The site on this bacterial virulence factor domain-containing protein poses a problem of mixed chemistry: acidic, basic and hydrophobic side chains spread over helices, strands and a loop, all to be met by one nanobody.

Target sequence: MKLTVIKWRDIPTQVMIKKSRREVEKLQLDNRFMEAVDSAATLGDSTDADAYLTDWHNEVTEIADGDLKEPVETKAAELEAAFTDEVLLSYVNNAGYKP

Starting nanobody: QVQLQESGGGLVQAGGSLRLSCTTSGRTYSINVLSWFRQAPGEEREFVGAIYSLDGSTYYADSVKGRFTISRDNAKNTFYLQMNSLKTEDTAVYYCAARLTIDYDDEAYYQYWGQGTQVTVSS

Predicted starting complex, target first:
Amino acid sequence: MKLTVIKWRDIPTQVMIKKSRREVEKLQLDNRFMEAVDSAATLGDSTDADAYLTDWHNEVTEIADGDLKEPVETKAAELEAAFTDEVLLSYVNNAGYKP
Amino acid sequence: QVQLQESGGGLVQAGGSLRLSCTTSGRTYSINVLSWFRQAPGEEREFVGAIYSLDGSTYYADSVKGRFTISRDNAKNTFYLQMNSLKTEDTAVYYCAARLTIDYDDEAYYQYWGQGTQVTVSS
Repeated sequence: MKLTVIKWRDIPTQVMIKKSRREVEKLQLDNRFMEAVDSAATLGDSTDADAYLTDWHNEVTEIADGDLKEPVETKAAELEAAFTDEVLLSYVNNAGYKP
Repeated sequence: QVQLQESGGGLVQAGGSLRLSCTTSGRTYSINVLSWFRQAPGEEREFVGAIYSLDGSTYYADSVKGRFTISRDNAKNTFYLQMNSLKTEDTAVYYCAARLTIDYDDEAYYQYWGQGTQVTVSS
């Protein structure tokens, strides 16, 4: 089954696991991630709306088949923990890219 | 977040016309693709058509091509599905949906969905 992280540049915003057409589980990360995207876009490239839109992408990885809810919640929790407010700020100050 | 709300559904005679609206709110500037889907009872949800934010391009499922038109009013944060020459086969719940990304276009990759509006086409 497929694990997807929806990102703007290197900032994650949502996690999804898809097993089949009807077997999909999604989880939005805390609003601070979208706020970081907004801040990074404003500070780094406020004059190019096309660049902002084109830098949204899906990061897709294959994972072992299984339940959907626990793995999506686990991945979301890992991202929430890894991206402390200080880490998020470092991405914001690097135009949304990993420093 | 993005919120989507459909309106304009109802009962219409075959051969008639109906316009659906989808009002968007929240972080609407982050939306790359706005689309209409539909689901008839006992069937899988199917793609109807889409509009792209970058260039305003549209495309449609073969079953509706030439009969349905998508348009957008950015001042109202609203996009529309104009449905002409309606057939009984067009009877479904119609959903608007939004993608943040332009890759992977199957319905699982739409992050935001409206609650749906019923369209019933009588013979």

All structures and outcomes here are computed, not measured. Numbering is sequential along each chain and follows no antibody scheme. Every substitution is in the binder and is made on the running best, initially the starting nanobody.

Candidate 1 changes Y to F at position 29 and S to W at position 30, in CDR1. By the model's reckoning, it binds about as well as the running best. F29 loses the hydrogen bond to target D38, but W30 supplies one and adds packing against target W8, V37 and A41. Gain and loss may cancel; neither substitution is kept.

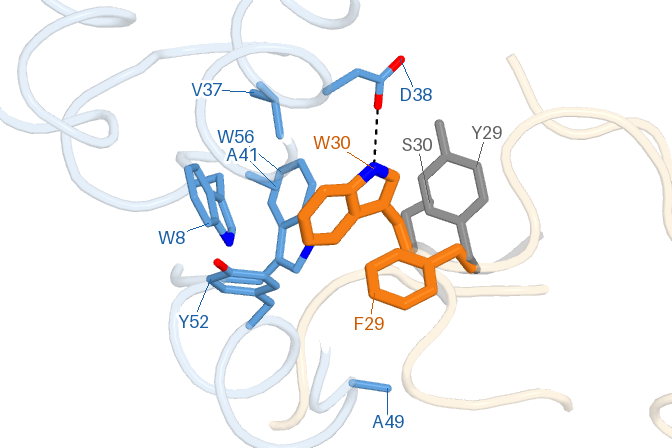
Y to F at position 29 and S to W at position 30 near target W8, D38 and Y52, with old side chains gray, new ones orange and target residues blue. Each close-up shows one of several predicted models, with close polar atoms joined by dashes; the text follows the consensus of the predictions, so the two can differ.

Candidate 2 changes L to M at position 34 (CDR1) and D to E at position 103 (CDR3). Predicted affinity is similar, and the running best stays. Binder position 34 makes no lasting contact either way, while E103 still hydrogen-bonds to target N58, now to its backbone.

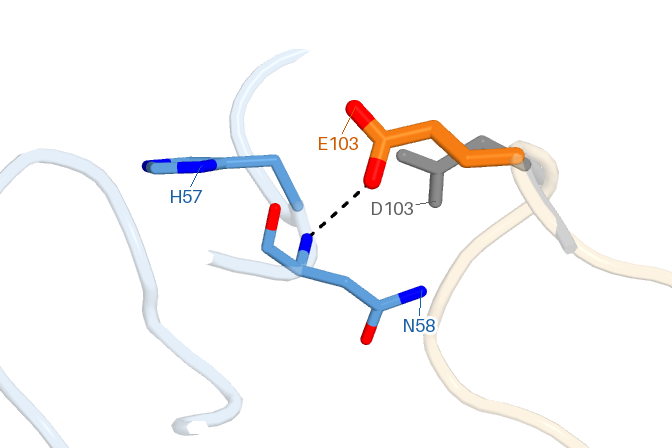
D to E at position 103 beside target H57 and N58.

Candidate 3 changes R to L at position 27 and Y to F at position 29. This sharply lowers predicted affinity, leaving no reliable pose. Both CDR1 residues lose the groups that engaged target D38, through a salt bridge and a hydrogen bond respectively, which is a plausible cause.

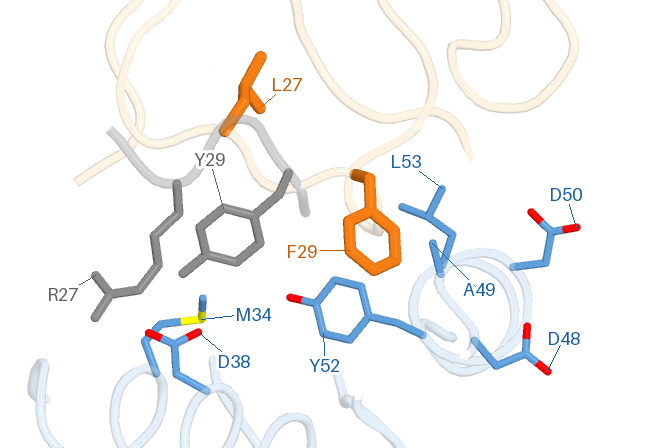
R to L at position 27 and Y to F at position 29, overlaid on the earlier pose near target M34, D38 and Y52.

Candidate 4 changes E to Y at position 107 and A to L at position 108, in CDR3. Should both be made, recognition is expected to deteriorate greatly. The pose is uncertain, but tyrosine cannot keep the salt bridge to target R21, and leucine may crowd target V24, where alanine fitted.

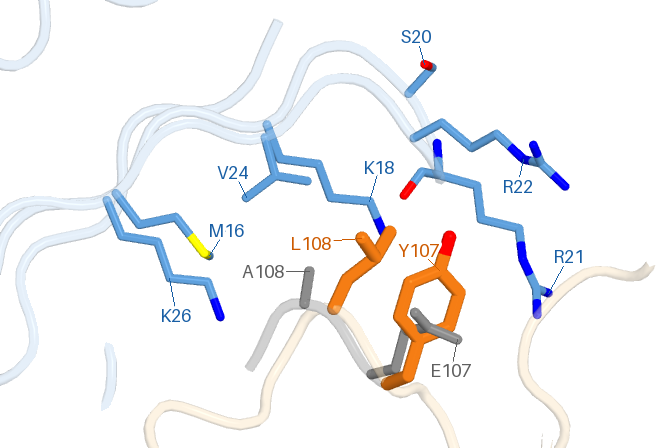
E to Y at position 107 and A to L at position 108, overlaid on the earlier pose near target R21 and V24.

Candidate 5 changes Y to H at position 29 and Y to W at position 109. Modelled binding suffers badly, and no convincing complex forms. Histidine may miss the tyrosine's contacts with target D38 and Y52, or tryptophan may be too bulky against target T4, M16 and N58.

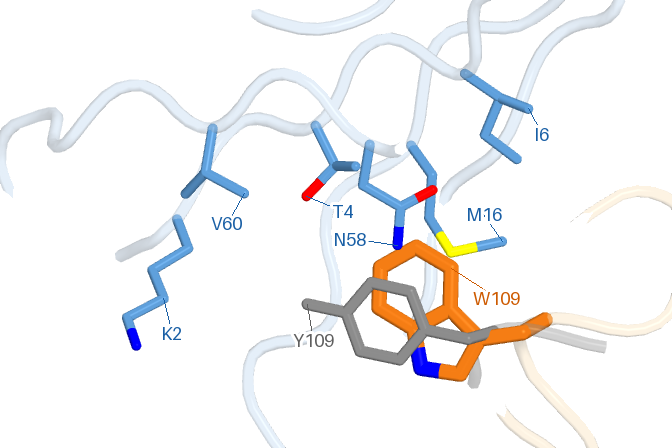
Y to W at position 109 near target T4, M16 and N58.

Candidate 6, R to N at position 27, is by the model's reckoning a far weaker binder. Asparagine hydrogen-bonds to target D38 but gives up the salt bridge and the packing against target M34; binder Y109 also loses contacts. This lone substitution suggests that arginine's charge, reach or both matter.

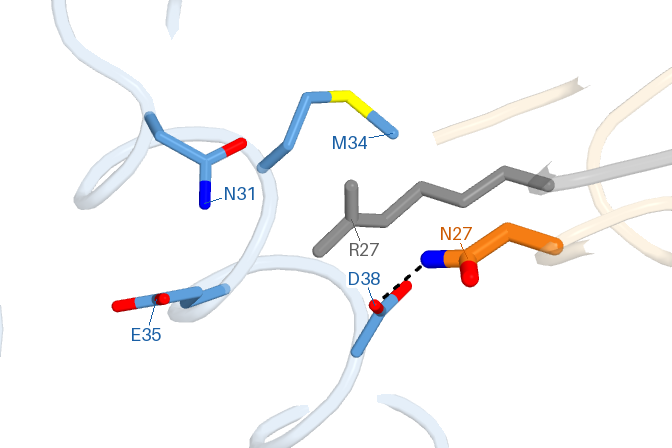
R to N at position 27 beside target M34 and D38.

Candidate 7 changes L to V at position 100 and T to Y at position 101. Predicted affinity is much lower, with no dependable pose. Both original CDR3 residues lie against target W56, and T101 hydrogen-bonds to target N58. Valine may be too short here, or tyrosine too large.

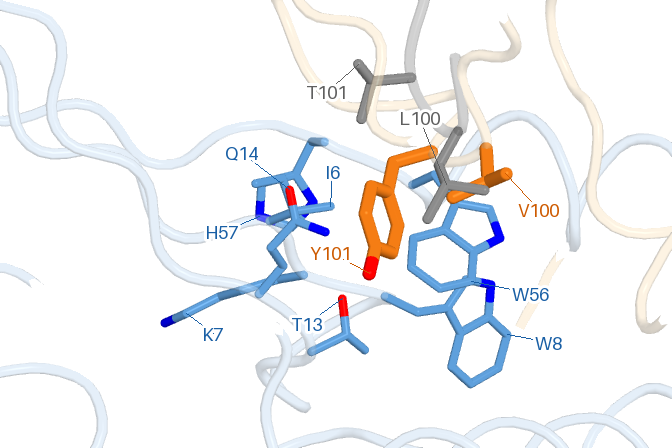
L to V at position 100 and T to Y at position 101, overlaid on the earlier pose near target W56 and H57.

Candidate 8 changes A to D at position 108, which raises predicted affinity. The residue keeps its contact with target V24 and its backbone hydrogen bond to target K26, adding a salt bridge to target K18 and a hydrogen bond to the backbone of target R22. Binder E107 also pairs with that arginine. A carboxylate appears to suit this basic patch, and the candidate becomes the running best.

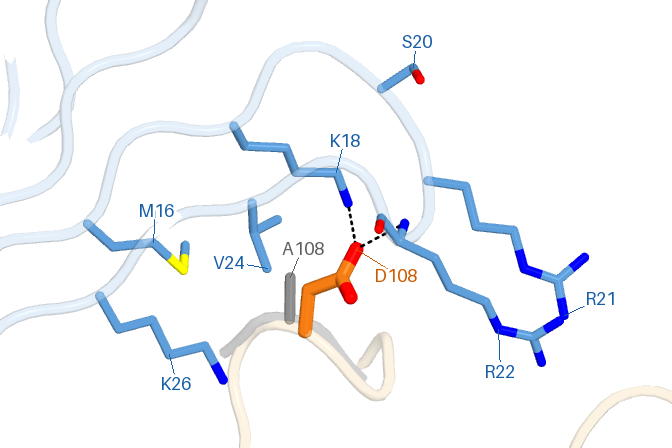
A to D at position 108 among target K18, R22, V24 and K26.

Candidate 9 changes Y to M at position 29 and E to L at position 107. With both made, recognition is expected to deteriorate severely. Methionine still meets target Y52 but loses the hydrogen bond to target D38, and leucine only grazes target R22, formerly a salt-bridge partner. Nonpolar contact seems a poor replacement for these polar links.

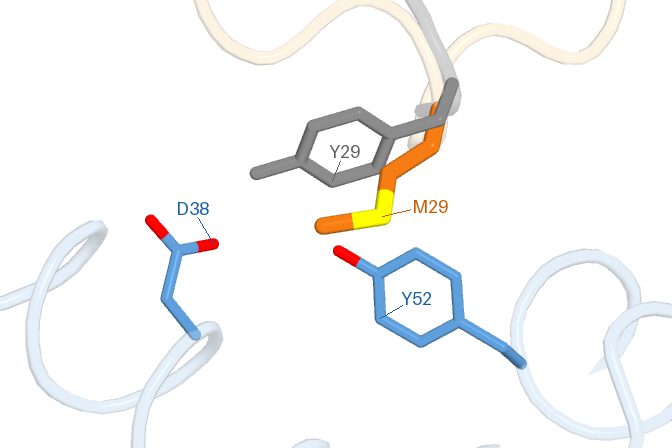
Y to M at position 29 beside target D38 and Y52.

Candidate 10 changes S to F at position 30 and L to P at position 100. Computed binding suffers greatly, and the pose is unresolved. Both original residues touch target W56. Since position 30 accepted tryptophan in candidate 1, proline's constraint on the CDR3 backbone is the likelier cause, though it is not isolated.

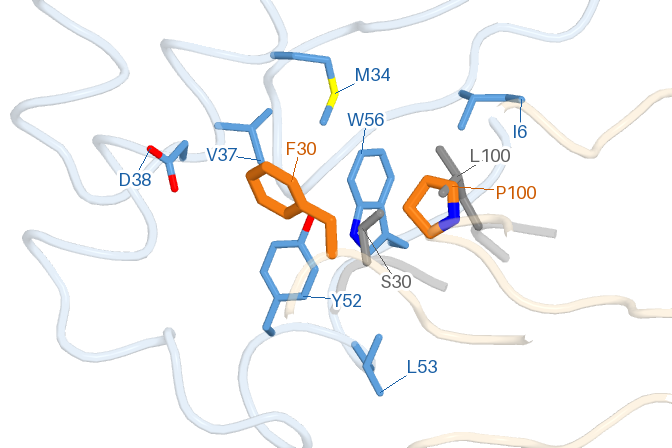
S to F at position 30 and L to P at position 100 near target Y52 and W56.

Candidate 11, Y to V at position 112, is modelled as a far weaker binder, with no trustworthy pose. Valine cannot make the tyrosine's hydrogen bond to target Q14, and the lost ring may also have supported CDR3.

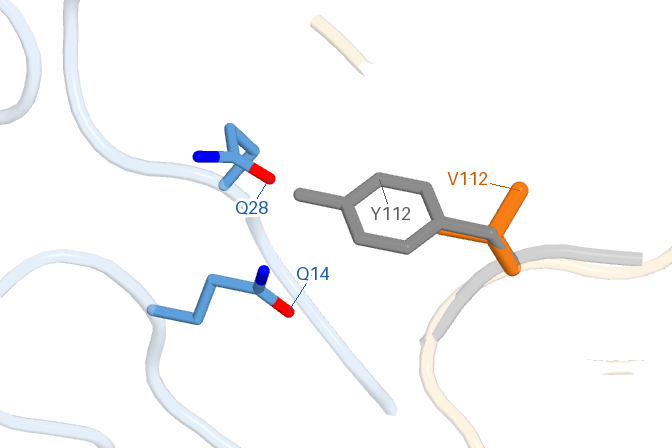
Y to V at position 112, overlaid on the earlier pose near target Q14 and Q28.

Candidate 12 changes N to D at position 32 and D to Y at position 106. Predicted affinity is far lower, and placement is uncertain. Aspartate lacks the amide that probably donates a hydrogen bond to the backbone of target L53, while tyrosine lacks the charge that paired with target K18.

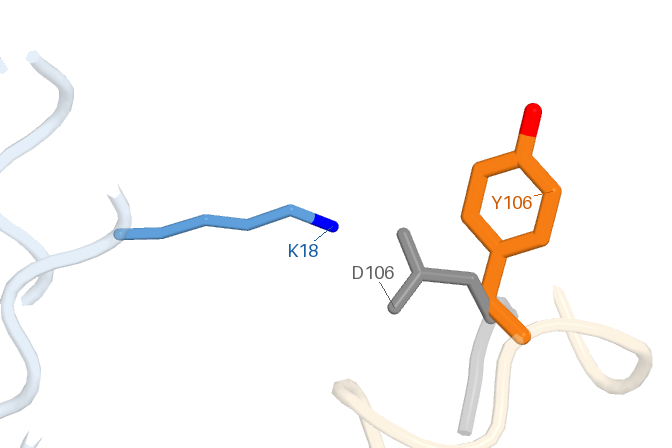
D to Y at position 106, overlaid on the earlier pose beside target K18.

Candidate 13 changes Y to S at position 29 and D to A at position 108. This lowers predicted affinity steeply. Serine no longer reaches target D38 and only brushes target Y52, and alanine surrenders the links to target K18 and R22, consistent with undoing candidate 8.

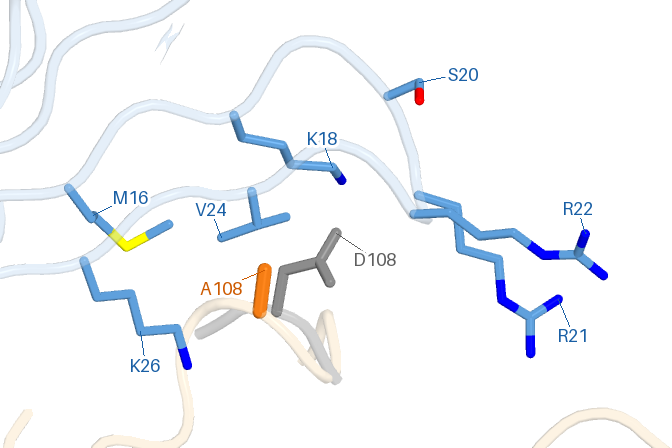
D to A at position 108 near target K18, R22 and V24.

Candidate 14 changes L to F at position 100 and I to R at position 102. Should both be made, recognition is expected to improve. F100 retains target W56 and also reaches target M34, whereas position 102 has no stable contact before or after. Fuller hydrophobic packing is a plausible reason, but neither substitution is tested alone. Both enter the running best, although binder Y104 loses its contacts.

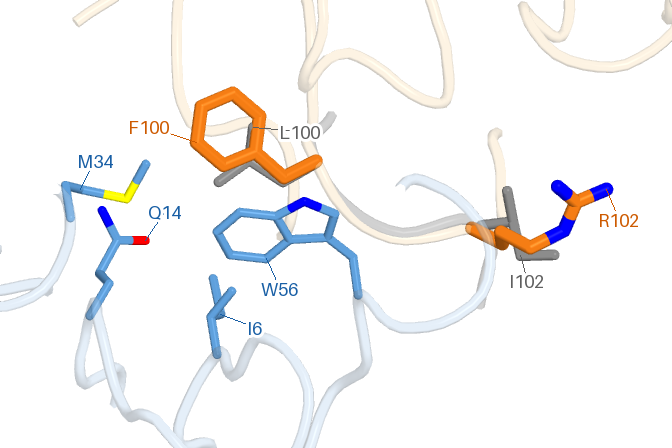
L to F at position 100 and I to R at position 102, with target M34 and W56.

Candidate 15 changes D to E at position 103 and Y to G at position 104. Modelled binding improves, and both are carried forward. D103 has no persistent contact by now; the longer glutamate lies against target H57 and N58 and hydrogen-bonds to the latter's backbone. Binder R102 gains a hydrogen bond to the backbone of target T54. Because candidate 2 included E103 without benefit, the gain may depend on earlier substitutions or on flexibility from G104, which itself makes no steady contact.

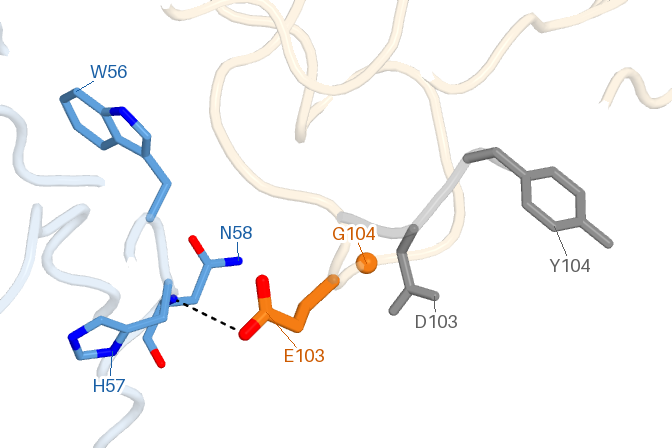
D to E at position 103 and Y to G at position 104 near target H57 and N58.

Candidate 16 changes S to R at position 30 and Y to F at position 110. By the model's reckoning, it binds far more weakly. R30 gains a salt bridge to target D38 but loses contact with target W56 and the hydrogen bond to target Y52. F110 keeps its backbone bond to target K26. The new arginine may compete with binder R27, which slips off target M34.

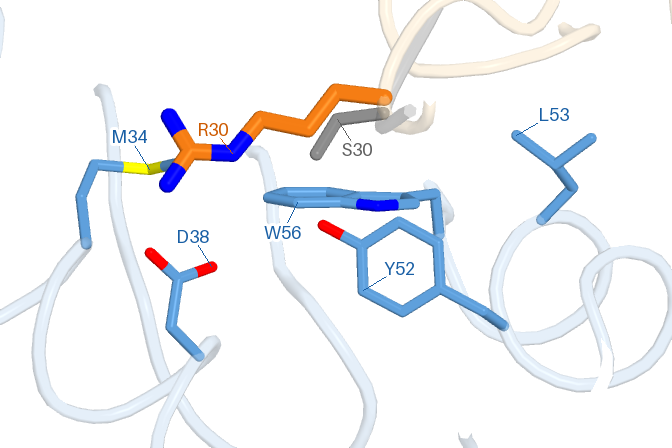
S to R at position 30 near target M34, D38 and Y52.

Candidate 17 changes D to W at position 106 and D to K at position 108. Predicted affinity is much lower, and no credible pose emerges. Both salt bridges to target K18 are removed, and the added lysine is probably repelled by the basic patch.

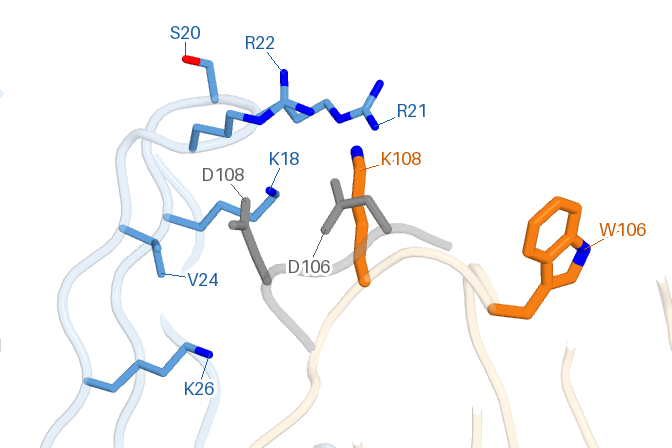
D to W at position 106 and D to K at position 108, overlaid on the earlier pose near target K18, R22 and K26.

Candidate 18 changes N to T at position 32 and D to F at position 108. This greatly lowers predicted affinity. Threonine loses the hydrogen bond to the backbone of target L53. Phenylalanine spreads over target M16, I17 and K18 but forfeits the carboxylate's bonds, and the added packing apparently cannot cover the combined losses.

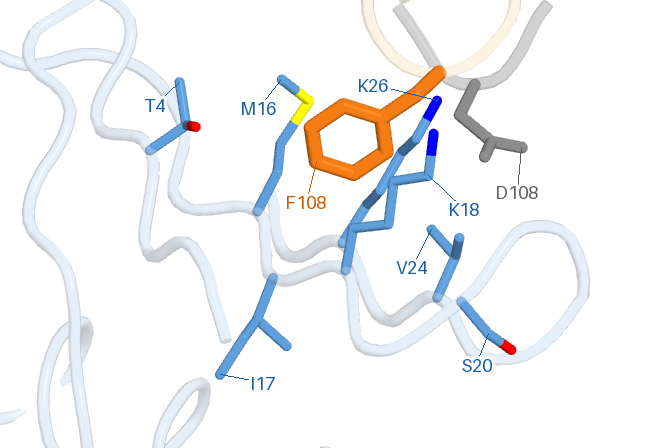
D to F at position 108 among target M16, I17, K18 and V24.

The overall best is candidate 15, predicted to bind far better than the start. It carries L to F at position 100, I to R at position 102, D to E at position 103, Y to G at position 104 and A to D at position 108, all in CDR3.

Final sequence: QVQLQESGGGLVQAGGSLRLSCTTSGRTYSINVLSWFRQAPGEEREFVGAIYSLDGSTYYADSVKGRFTISRDNAKNTFYLQMNSLKTEDTAVYYCAARFTREGDDEDYYQYWGQGTQVTVSS

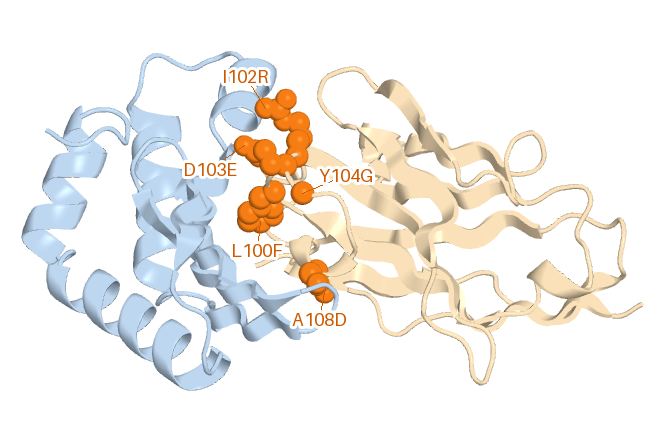
The final complex, with the target pale blue, the binder pale orange and side chains that differ from the start as orange spheres.

The predictions favor a binder with acidic residues at positions 106 to 108, facing target K18, R21 and R22; D108 has the most direct support. They favor F100 against target M34 and W56, and T101 and E103 along target H57 and N58, accompanied by R102 and G104, though that evidence comes from paired substitutions. In CDR1 they favor R27 and a hydrogen-bonding aromatic such as Y29 facing target D38, with N32 bonding to the backbone of target L53. They argue against asparagine at binder position 27 and valine at 112 and, less directly, against arginine at 30, proline at 100, bulk at 101, and trading the acidic stretch for hydrophobic or positive side chains.